# Redesigning a minibinder against a GerMN domain-containing protein

The target is a GerMN domain-containing protein, and the sequence here may cover only one domain of it. The binding site spans one face of a helix and the neighboring strands and loops, with a mix of hydrophobic, polar and charged side chains.

Target sequence: MRASAAIVFVAFMAAGCTRHPSVSQPHQITVYYCQAGSDKLMPVQFSIDPKLQGSAAQKYALNQLLVGPTVGRDSVVLFPEGTQASLSRQGKTAIVNLTGTATKSFQGGATDEAAMFKSLTYTLTSFPDITAVQVLVGGQKAAALPGGHFELDEPLTRDTFAQ

Starting binder, 85 residues: SNDDIKIYQLRVAERIEKYRRQVKRYIRELGEGVEESERLLDELIERAKRSPRAIEILNALLQAVLIYEEPEEFERALERLLEEV

The two are predicted to dock like this:
Amino acid sequence: MRASAAIVFVAFMAAGCTRHPSVSQPHQITVYYCQAGSDKLMPVQFSIDPKLQGSAAQKYALNQLLVGPTVGRDSVVLFPEGTQASLSRQGKTAIVNLTGTATKSFQGGATDEAAMFKSLTYTLTSFPDITAVQVLVGGQKAAALPGGHFELDEPLTRDTFAQ
Amino acid sequence: SNDDIKIYQLRVAERIEKYRRQVKRYIRELGEGVEESERLLDELIERAKRSPRAIEILNALLQAVLIYEEPEEFERALERLLEEV
């Protein structure tokens, strides 16, 4: 009785293993922008060189977030012009140091400020080795951007922006 | 229309400056002996200004400076880009 059942299960398992042919495809990353005046995400795919991997791919995604999308740029929230950002890591936390315009008084509204950090967080946490984003301002932890109100003293996660 | 062409040219110039700033920061992180890297950057930027493929060139430039951490490798990558445009 039990020996016959074992043979049947082996046959089904062998048949299920051949479904996913390997196809060479361009590498892609996703940059998440937000629509202007809201926090609705707009994912944009970028094709990348196969050699752009690991931290280099994450830096590329960060720079594309600062530069903006190729189309629809006027309809998304971007960091203030002249903002610079650098990326380092501590475990699964991405450390993003904002410099340049980010060290001056922030002039945007609260919705756009939250959207900037939602975009940053969703873009970087789209990489499987990143689960959180710690923002630094001028190399230091800060409660918020100068002139801003969005809390930056704790690491940001996707749960930070959950409703 | 002439207004559409002017708006496109302004957007490309703005993006060129953003890319130049970012790439120059990464070139400085390569260390010493980057004079040829900076010369090749300037040449590629001037080609982007005159090219209908400006955004493609700038995206490739940014990827190259992030892929190659040695000046010689980065310079070879830029030379290949210059041959393609």

All structures and binding effects below come from computation, so treat them as informed guesses, not measurements. The binder meets the target through its helices 1 and 3. Each candidate is built on and compared with the reference, meaning the best design so far. Mutations always refer to the binder.

## I67T

I67T is worth a look, though it isn't predicted to move binding. Ile67, on helix 3, lies against the target's Asp49, Lys51 and Leu52. The smaller, more polar threonine keeps only Lys51, while the pose shifts and binder Asn59 gains a hydrogen bond to target Tyr60. Either these changes offset each other or the lost packing matters little. The starting design remains the reference.

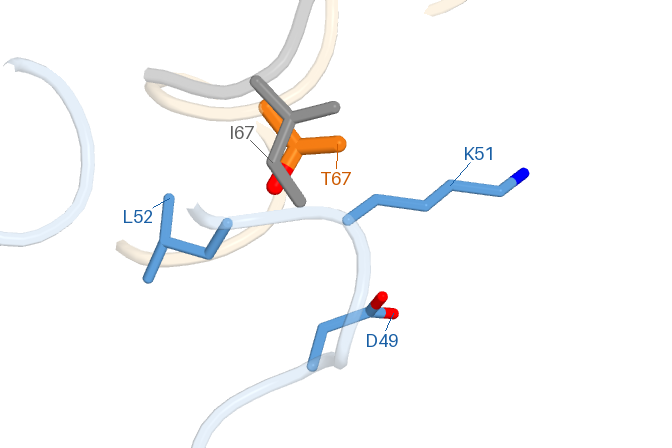
I67T near target Asp49, Lys51 and Leu52, with the old side chain in gray, the new one in orange and target residues in blue. Dashes in these pictures mark polar contacts in a single prediction; the discussion ignores those that don't recur across predictions.

## R25F

With R25F, predicted binding improves. Arg25 on helix 1 only grazes target Gln84 and Ser86, and the same goes for phenylalanine. The pose shifts and binder Asn59 hydrogen-bonds to target Tyr60, but that bond also appears with I67T, to no net benefit. The contacts don't really explain the gain, though a rigid, neutral ring may help seat the helix. R25F goes into the reference.

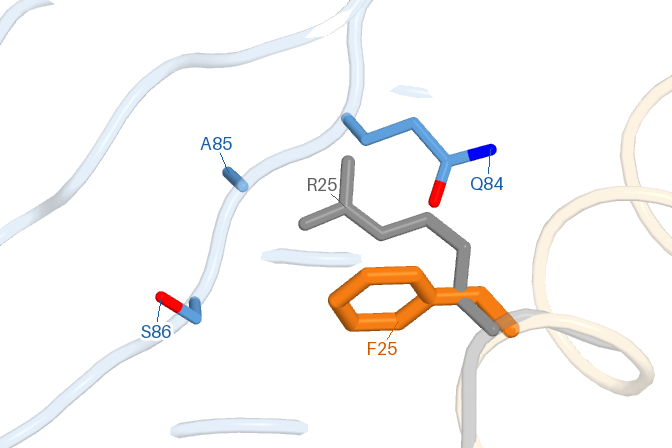
R25F near target Gln84, Ala85 and Ser86, with the old binder laid onto the new pose.

## L66D

For the L66D variant, we'd expect binding to be much weaker than the reference's. Leu66 on helix 3 rests on target Leu52, Lys59 and Tyr60. Aspartate loses Leu52, touches Ala56 and Lys59, and hydrogen-bonds to the target's Asn63 and Tyr60 backbone as the pose shifts. Those bonds probably can't repay the cost of stripping water from a carboxylate on a largely nonpolar patch. Leucine stays.

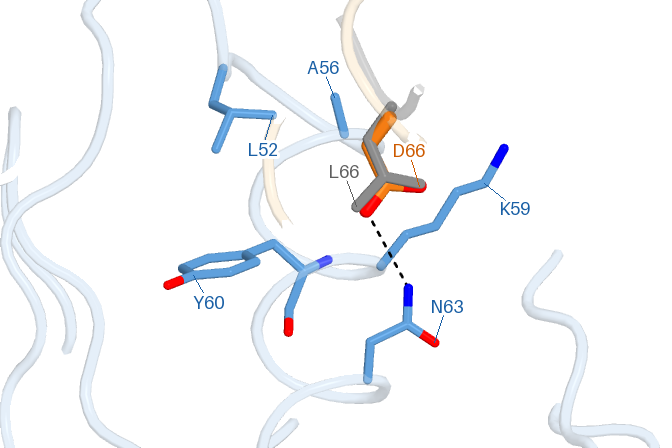
L66D among target Leu52, Ala56, Lys59, Tyr60 and Asn63.

## Q9N

Q9N leaves predicted binding where it is. Neither glutamine nor the shorter asparagine makes a lasting target contact from this spot on helix 1, so the interface has little reason to respond. The reference is unchanged.

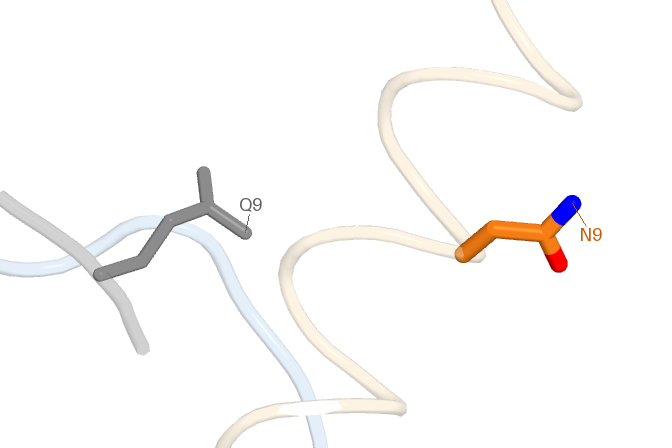
Q9N with the old binder laid onto the new pose, and no target residue close enough to draw.

## Y68K

With Y68K, predicted binding weakens sharply. Tyr68, in the loop after helix 3, only brushes target Lys51. The variant can't be placed on the target with confidence, so any explanation is tentative. Lysine might be repelled by the target's Lys51 and Lys59, or the tyrosine ring might support the binder's own fold. We keep tyrosine.

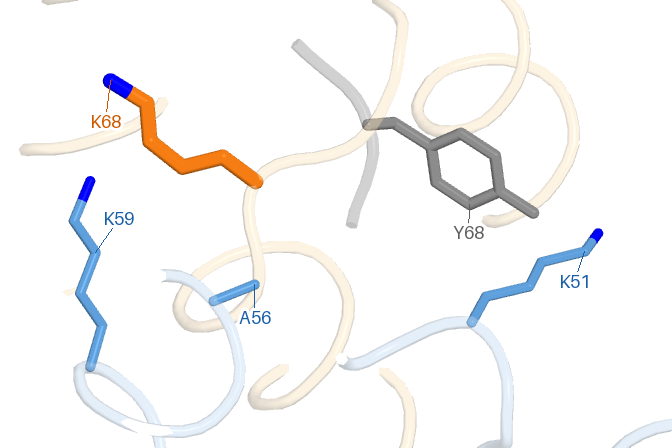
Y68K near target Lys51, Ala56 and Lys59, with the variant laid onto the earlier design's pose.

## L66F

For the L66F variant, we'd expect stronger binding than the reference's. Where leucine touches target Leu52, Lys59 and Tyr60, phenylalanine covers Ala56, Lys59, Tyr60 and Asn63. A broad nonpolar ring plausibly fits this stretch of helix better, which agrees with aspartate's poor showing.

The pose shifts too. Binder Tyr19 now packs against target Gln64, and binder Tyr26 and Gln63 hydrogen-bond to the target backbone at Ala85 and Ser47, respectively. Binder Asn59 gives up its bond to target Gln64. The reference now carries R25F+L66F.

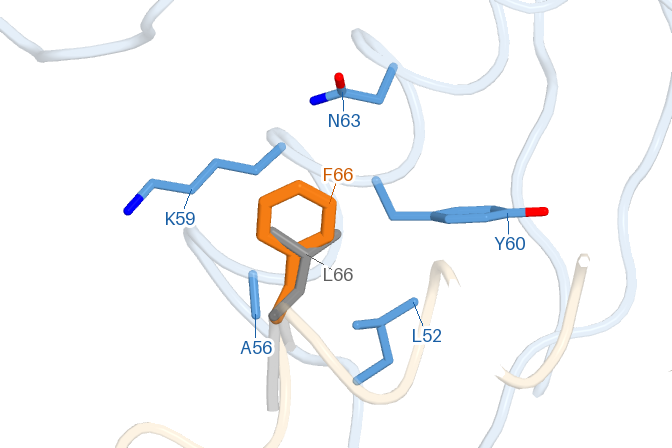
L66F among target Leu52, Ala56, Lys59, Tyr60 and Asn63.

## F25R+Q63E

F25R+Q63E deserves a look, because it is predicted to impair binding. The restored Arg25 still touches target Gln84. On helix 3, binder Gln63 packs against target Ile48, Leu52 and Tyr60 and hydrogen-bonds to the backbone of Ser47 and Asp49. Glutamate keeps only the Tyr60 packing and Asp49 bond, and brings its negative charge close to that aspartate.

Repulsion is a plausible cost, but the pair also undoes an earlier gain, so we can't apportion the blame. Neither mutation is kept.

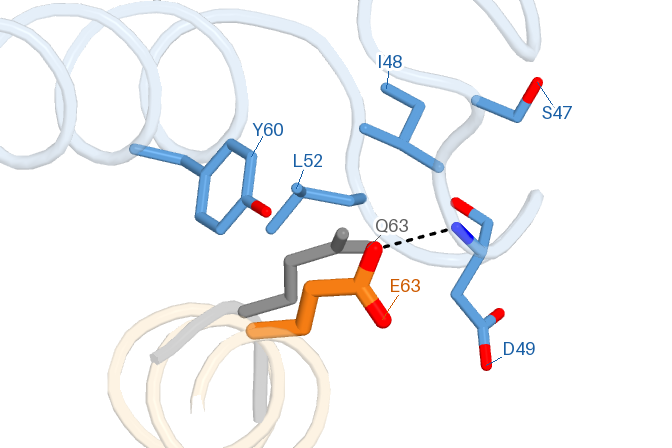
Q63E near target Ser47, Ile48, Asp49, Leu52 and Tyr60.

## F25M

With F25M, modelled binding weakens substantially. Methionine lies against target Gln84, as phenylalanine does in this reference, but the pose moves. Despite some new hydrogen bonds elsewhere, helix 1 loses the packing of Tyr19 on target Gln64, the bond from Gln22 to target Gln84, and the bond from Tyr26 to the target's Ala85 backbone. A flexible chain may brace the helix less well than a ring. Phe25 stays.

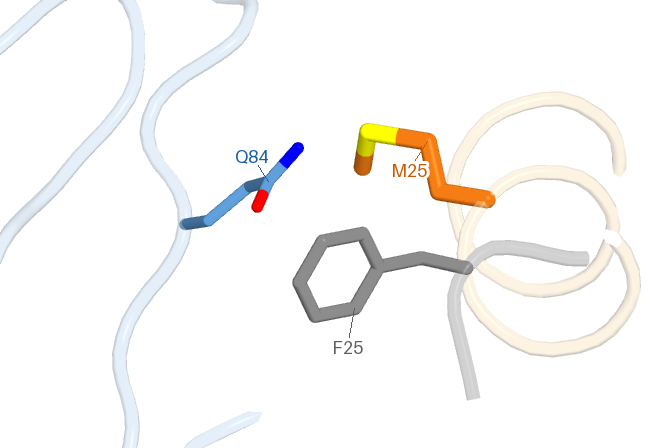
F25M beside target Gln84.

## R11I

For the R11I variant, we'd expect binding on par with the reference's. Arg11 on helix 1 forms a salt bridge with target Asp74 in the starting design, but by now it only skims Gly72 and Asp74. Isoleucine just skims Gly72, so there seems little to lose or gain. Arginine is retained.

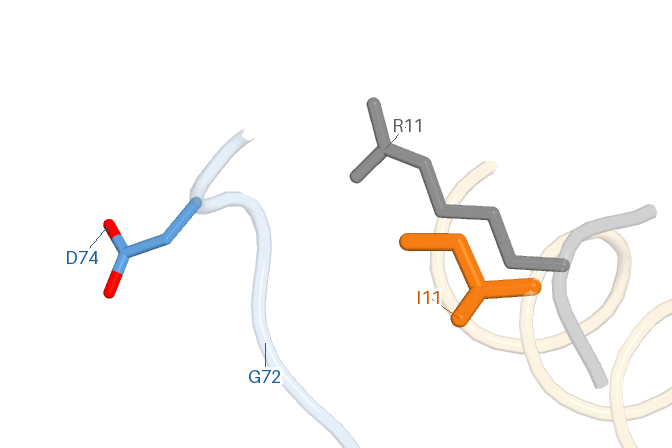
R11I near target Gly72 and Asp74.

## F25I+E56Q

F25I+E56Q is predicted to impair binding. Position 56 on helix 3 has no persistent target contact as either glutamate or glutamine. Ile25 still meets target Gln84, but the pose shifts, and binder Tyr19 again loses its packing on target Gln64, as does Gln22 its bond to target Gln84. The resemblance to F25M points toward the missing ring, although E56Q isn't tested alone. We discard the pair.

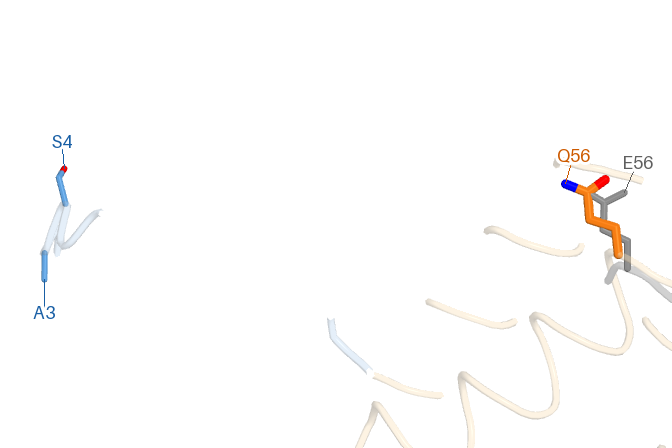
E56Q near target Ala3 and Ser4.

## R21L+L62F

With R21L+L62F, predicted binding falls steeply. On helix 1, Arg21 forms a salt bridge with target Glu81, whereas leucine makes no stable contact. Binder Lys18 loses its bridge to Glu81 as well. On helix 3, Leu62 sits against target Tyr60 and Asn63, and phenylalanine extends to Gln64 and Val67, while binder Tyr19 loses its packing on Gln64. Lost charge pairing, crowding or both could be responsible. The reference stands.

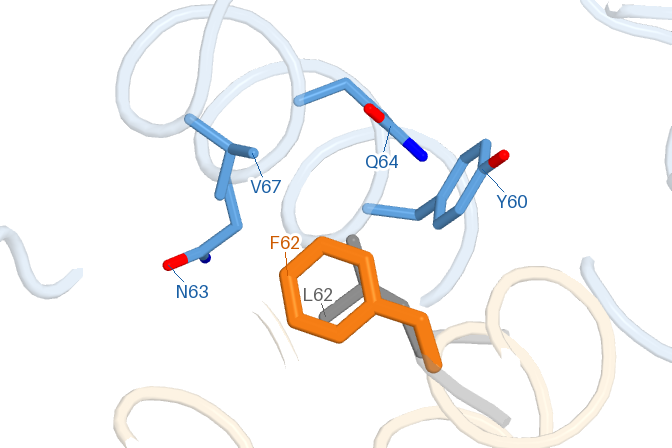
L62F against target Tyr60, Asn63, Gln64 and Val67.

## F66E

For the F66E variant, we'd expect weaker binding than the reference's. Glutamate still reaches target Ala56, Lys59 and Tyr60 and replaces the ring's packing on Asn63 with a hydrogen bond. Binder Tyr26 loses its hold on that asparagine, and a new salt bridge from binder Asp4 to target Arg73 doesn't make up the difference. As with aspartate, the likely lesson is that this patch prefers nonpolar cover to an acid, even with target Lys59 nearby. Phe66 stays.

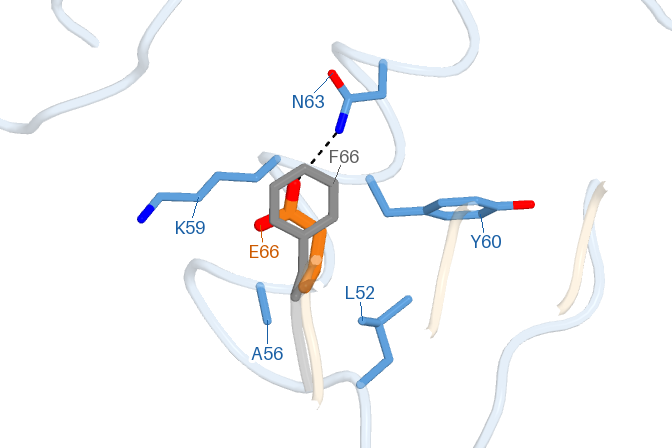
F66E among target Leu52, Ala56, Lys59, Tyr60 and Asn63.

## R21Q

R21Q is informative, because it doesn't move predicted binding. It trades the salt bridge to target Glu81 for glancing contact with Glu81 and Gln84. That bridge therefore looks dispensable, which casts more suspicion on L62F in the earlier pair, though leucine at 21 could have costs that glutamine doesn't. The reference keeps Arg21.

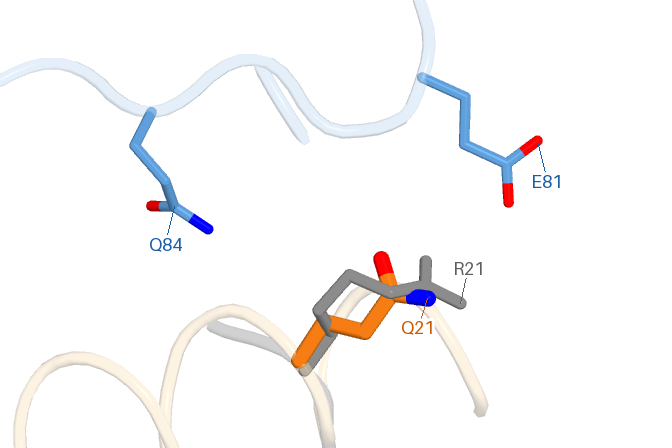
R21Q near target Glu81 and Gln84.

## N59Q+L62Y

With N59Q+L62Y, predicted binding weakens greatly. Lengthening Asn59 on helix 3 moves its hydrogen bond from target Tyr60 to Thr70. Tyr62 keeps leucine's contacts, adds target Val67 and hydrogen-bonds to target Asn63. However, binder Tyr19 loses its packing on target Gln64, and binder Phe66 comes off target Ala56. A ring at 62 may displace its neighbors, but here too it has a partner mutation that could share the blame. Neither is adopted.

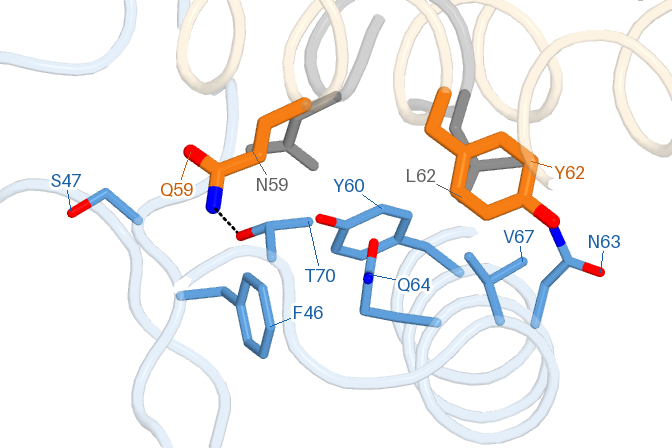
N59Q+L62Y near target Tyr60, Asn63, Gln64, Val67 and Thr70.

## F25L

For the F25L variant, we'd expect binding to fall below the reference's. Leucine preserves the contact with target Gln84, yet the pose shifts and binder Gln22 and Tyr26 lose their hydrogen bonds to target Gln84 and the Ala85 backbone. Together with methionine and isoleucine, this suggests that hydrophobicity alone isn't enough and that the flat ring's shape matters. Phenylalanine remains.

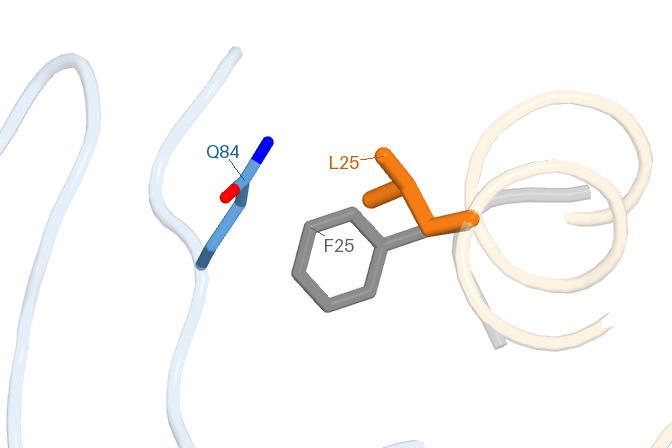
F25L beside target Gln84.

## I55K

I55K makes no appreciable difference to predicted binding. Ile55 on helix 3 leans on target Thr70, and lysine does too, presumably through its hydrocarbon stem. Other contacts reshuffle, including the loss of binder Tyr19's packing on target Gln64 and Tyr26's bond to the target's Ala85 backbone. Those losses alone therefore probably don't explain the earlier setbacks. We stay with isoleucine.

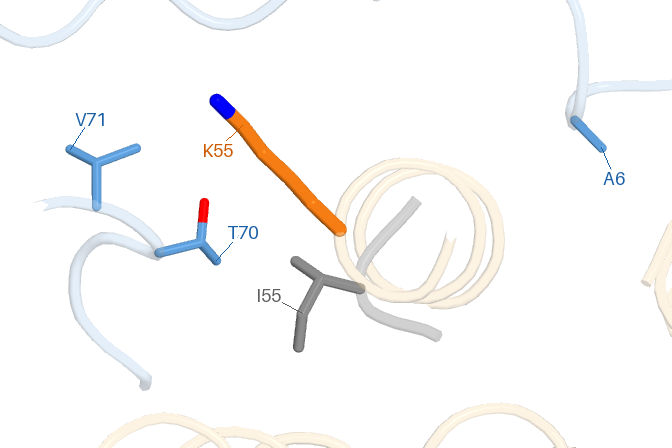
I55K near target Ala6, Thr70 and Val71.

## R15L+Y26N

With R15L+Y26N, predicted binding improves. Both sit on helix 1. Arg15 touches target Val67 and hydrogen-bonds to the Pro69 backbone, whereas leucine rests on Thr70. Asn26 keeps tyrosine's hydrogen bond to target Asn63, but gives up the packing there and the bond to the Ala85 backbone.

Between them, binder Tyr19 gains packing on target Thr70, and binder Gln22 on target Leu66 and Val67. Smaller side chains may let the helix settle more snugly, though neither mutation can be credited alone. Both join the reference.

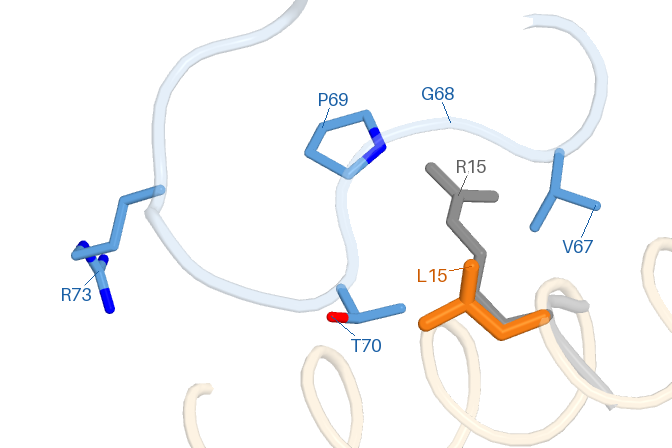
R15L near target Val67, Gly68, Pro69, Thr70 and Arg73.

## Q22Y+L62M

For the Q22Y+L62M variant, we'd expect binding to match the reference's. Tyr22 on helix 1 keeps glutamine's packing on target Leu66 and Val67, but exchanges its hydrogen bonds to Asn63 and Gln84 for a bond to the Thr83 backbone. Met62 adds target Gln64 and Val67 to leucine's contacts, perhaps flexing where a ring can't. Both may be tolerated, or their effects may cancel. The reference doesn't change.

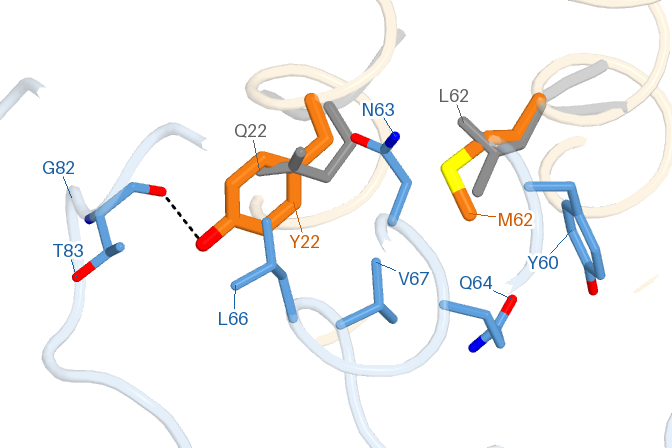
Q22Y+L62M near target Tyr60, Asn63, Gln64, Leu66, Val67 and Thr83.

## What the predictions favor

The best design carries R15L+R25F+Y26N+L66F. It is predicted to bind far better than the starting design, and its interface is modelled with confidence.

Final sequence: SNDDIKIYQLRVAELIEKYRRQVKFNIRELGEGVEESERLLDELIERAKRSPRAIEILNALLQAVFIYEEPEEFERALERLLEEV

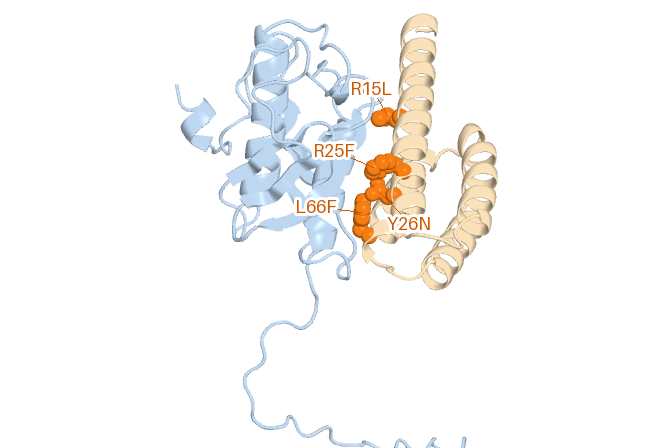
The final complex, with the target in pale blue, the binder in pale orange and side chains that differ from the start as orange spheres.

On binder helix 3, the predictions favor a broad nonpolar ring at 66, covering target Ala56, Lys59, Tyr60 and Asn63. Beside it, they favor leucine, or possibly methionine, at 62. Neutral Gln63 bonds to the target backbone at Ser47 and Asp49, and Asn59 to target Tyr60, although neither is varied alone.

On helix 1, they favor phenylalanine at 25, against target Gln84, and the combination of Leu15 on target Thr70 with Asn26 bonded to target Asn63. Between these, binder Tyr19 and Gln22 supply packing and hydrogen bonds around target Val67. Binder positions 9, 11, 21, 55 and 67 each accept the single substitution tried there with little predicted effect.

The predictions argue against acids at binder position 66, against arginine or aliphatic side chains at 25, and against lysine in place of Tyr68. Less firmly, since the evidence comes from paired mutations, they also suggest avoiding aromatic rings at 62 and a negative charge at 63, next to the target's Asp49.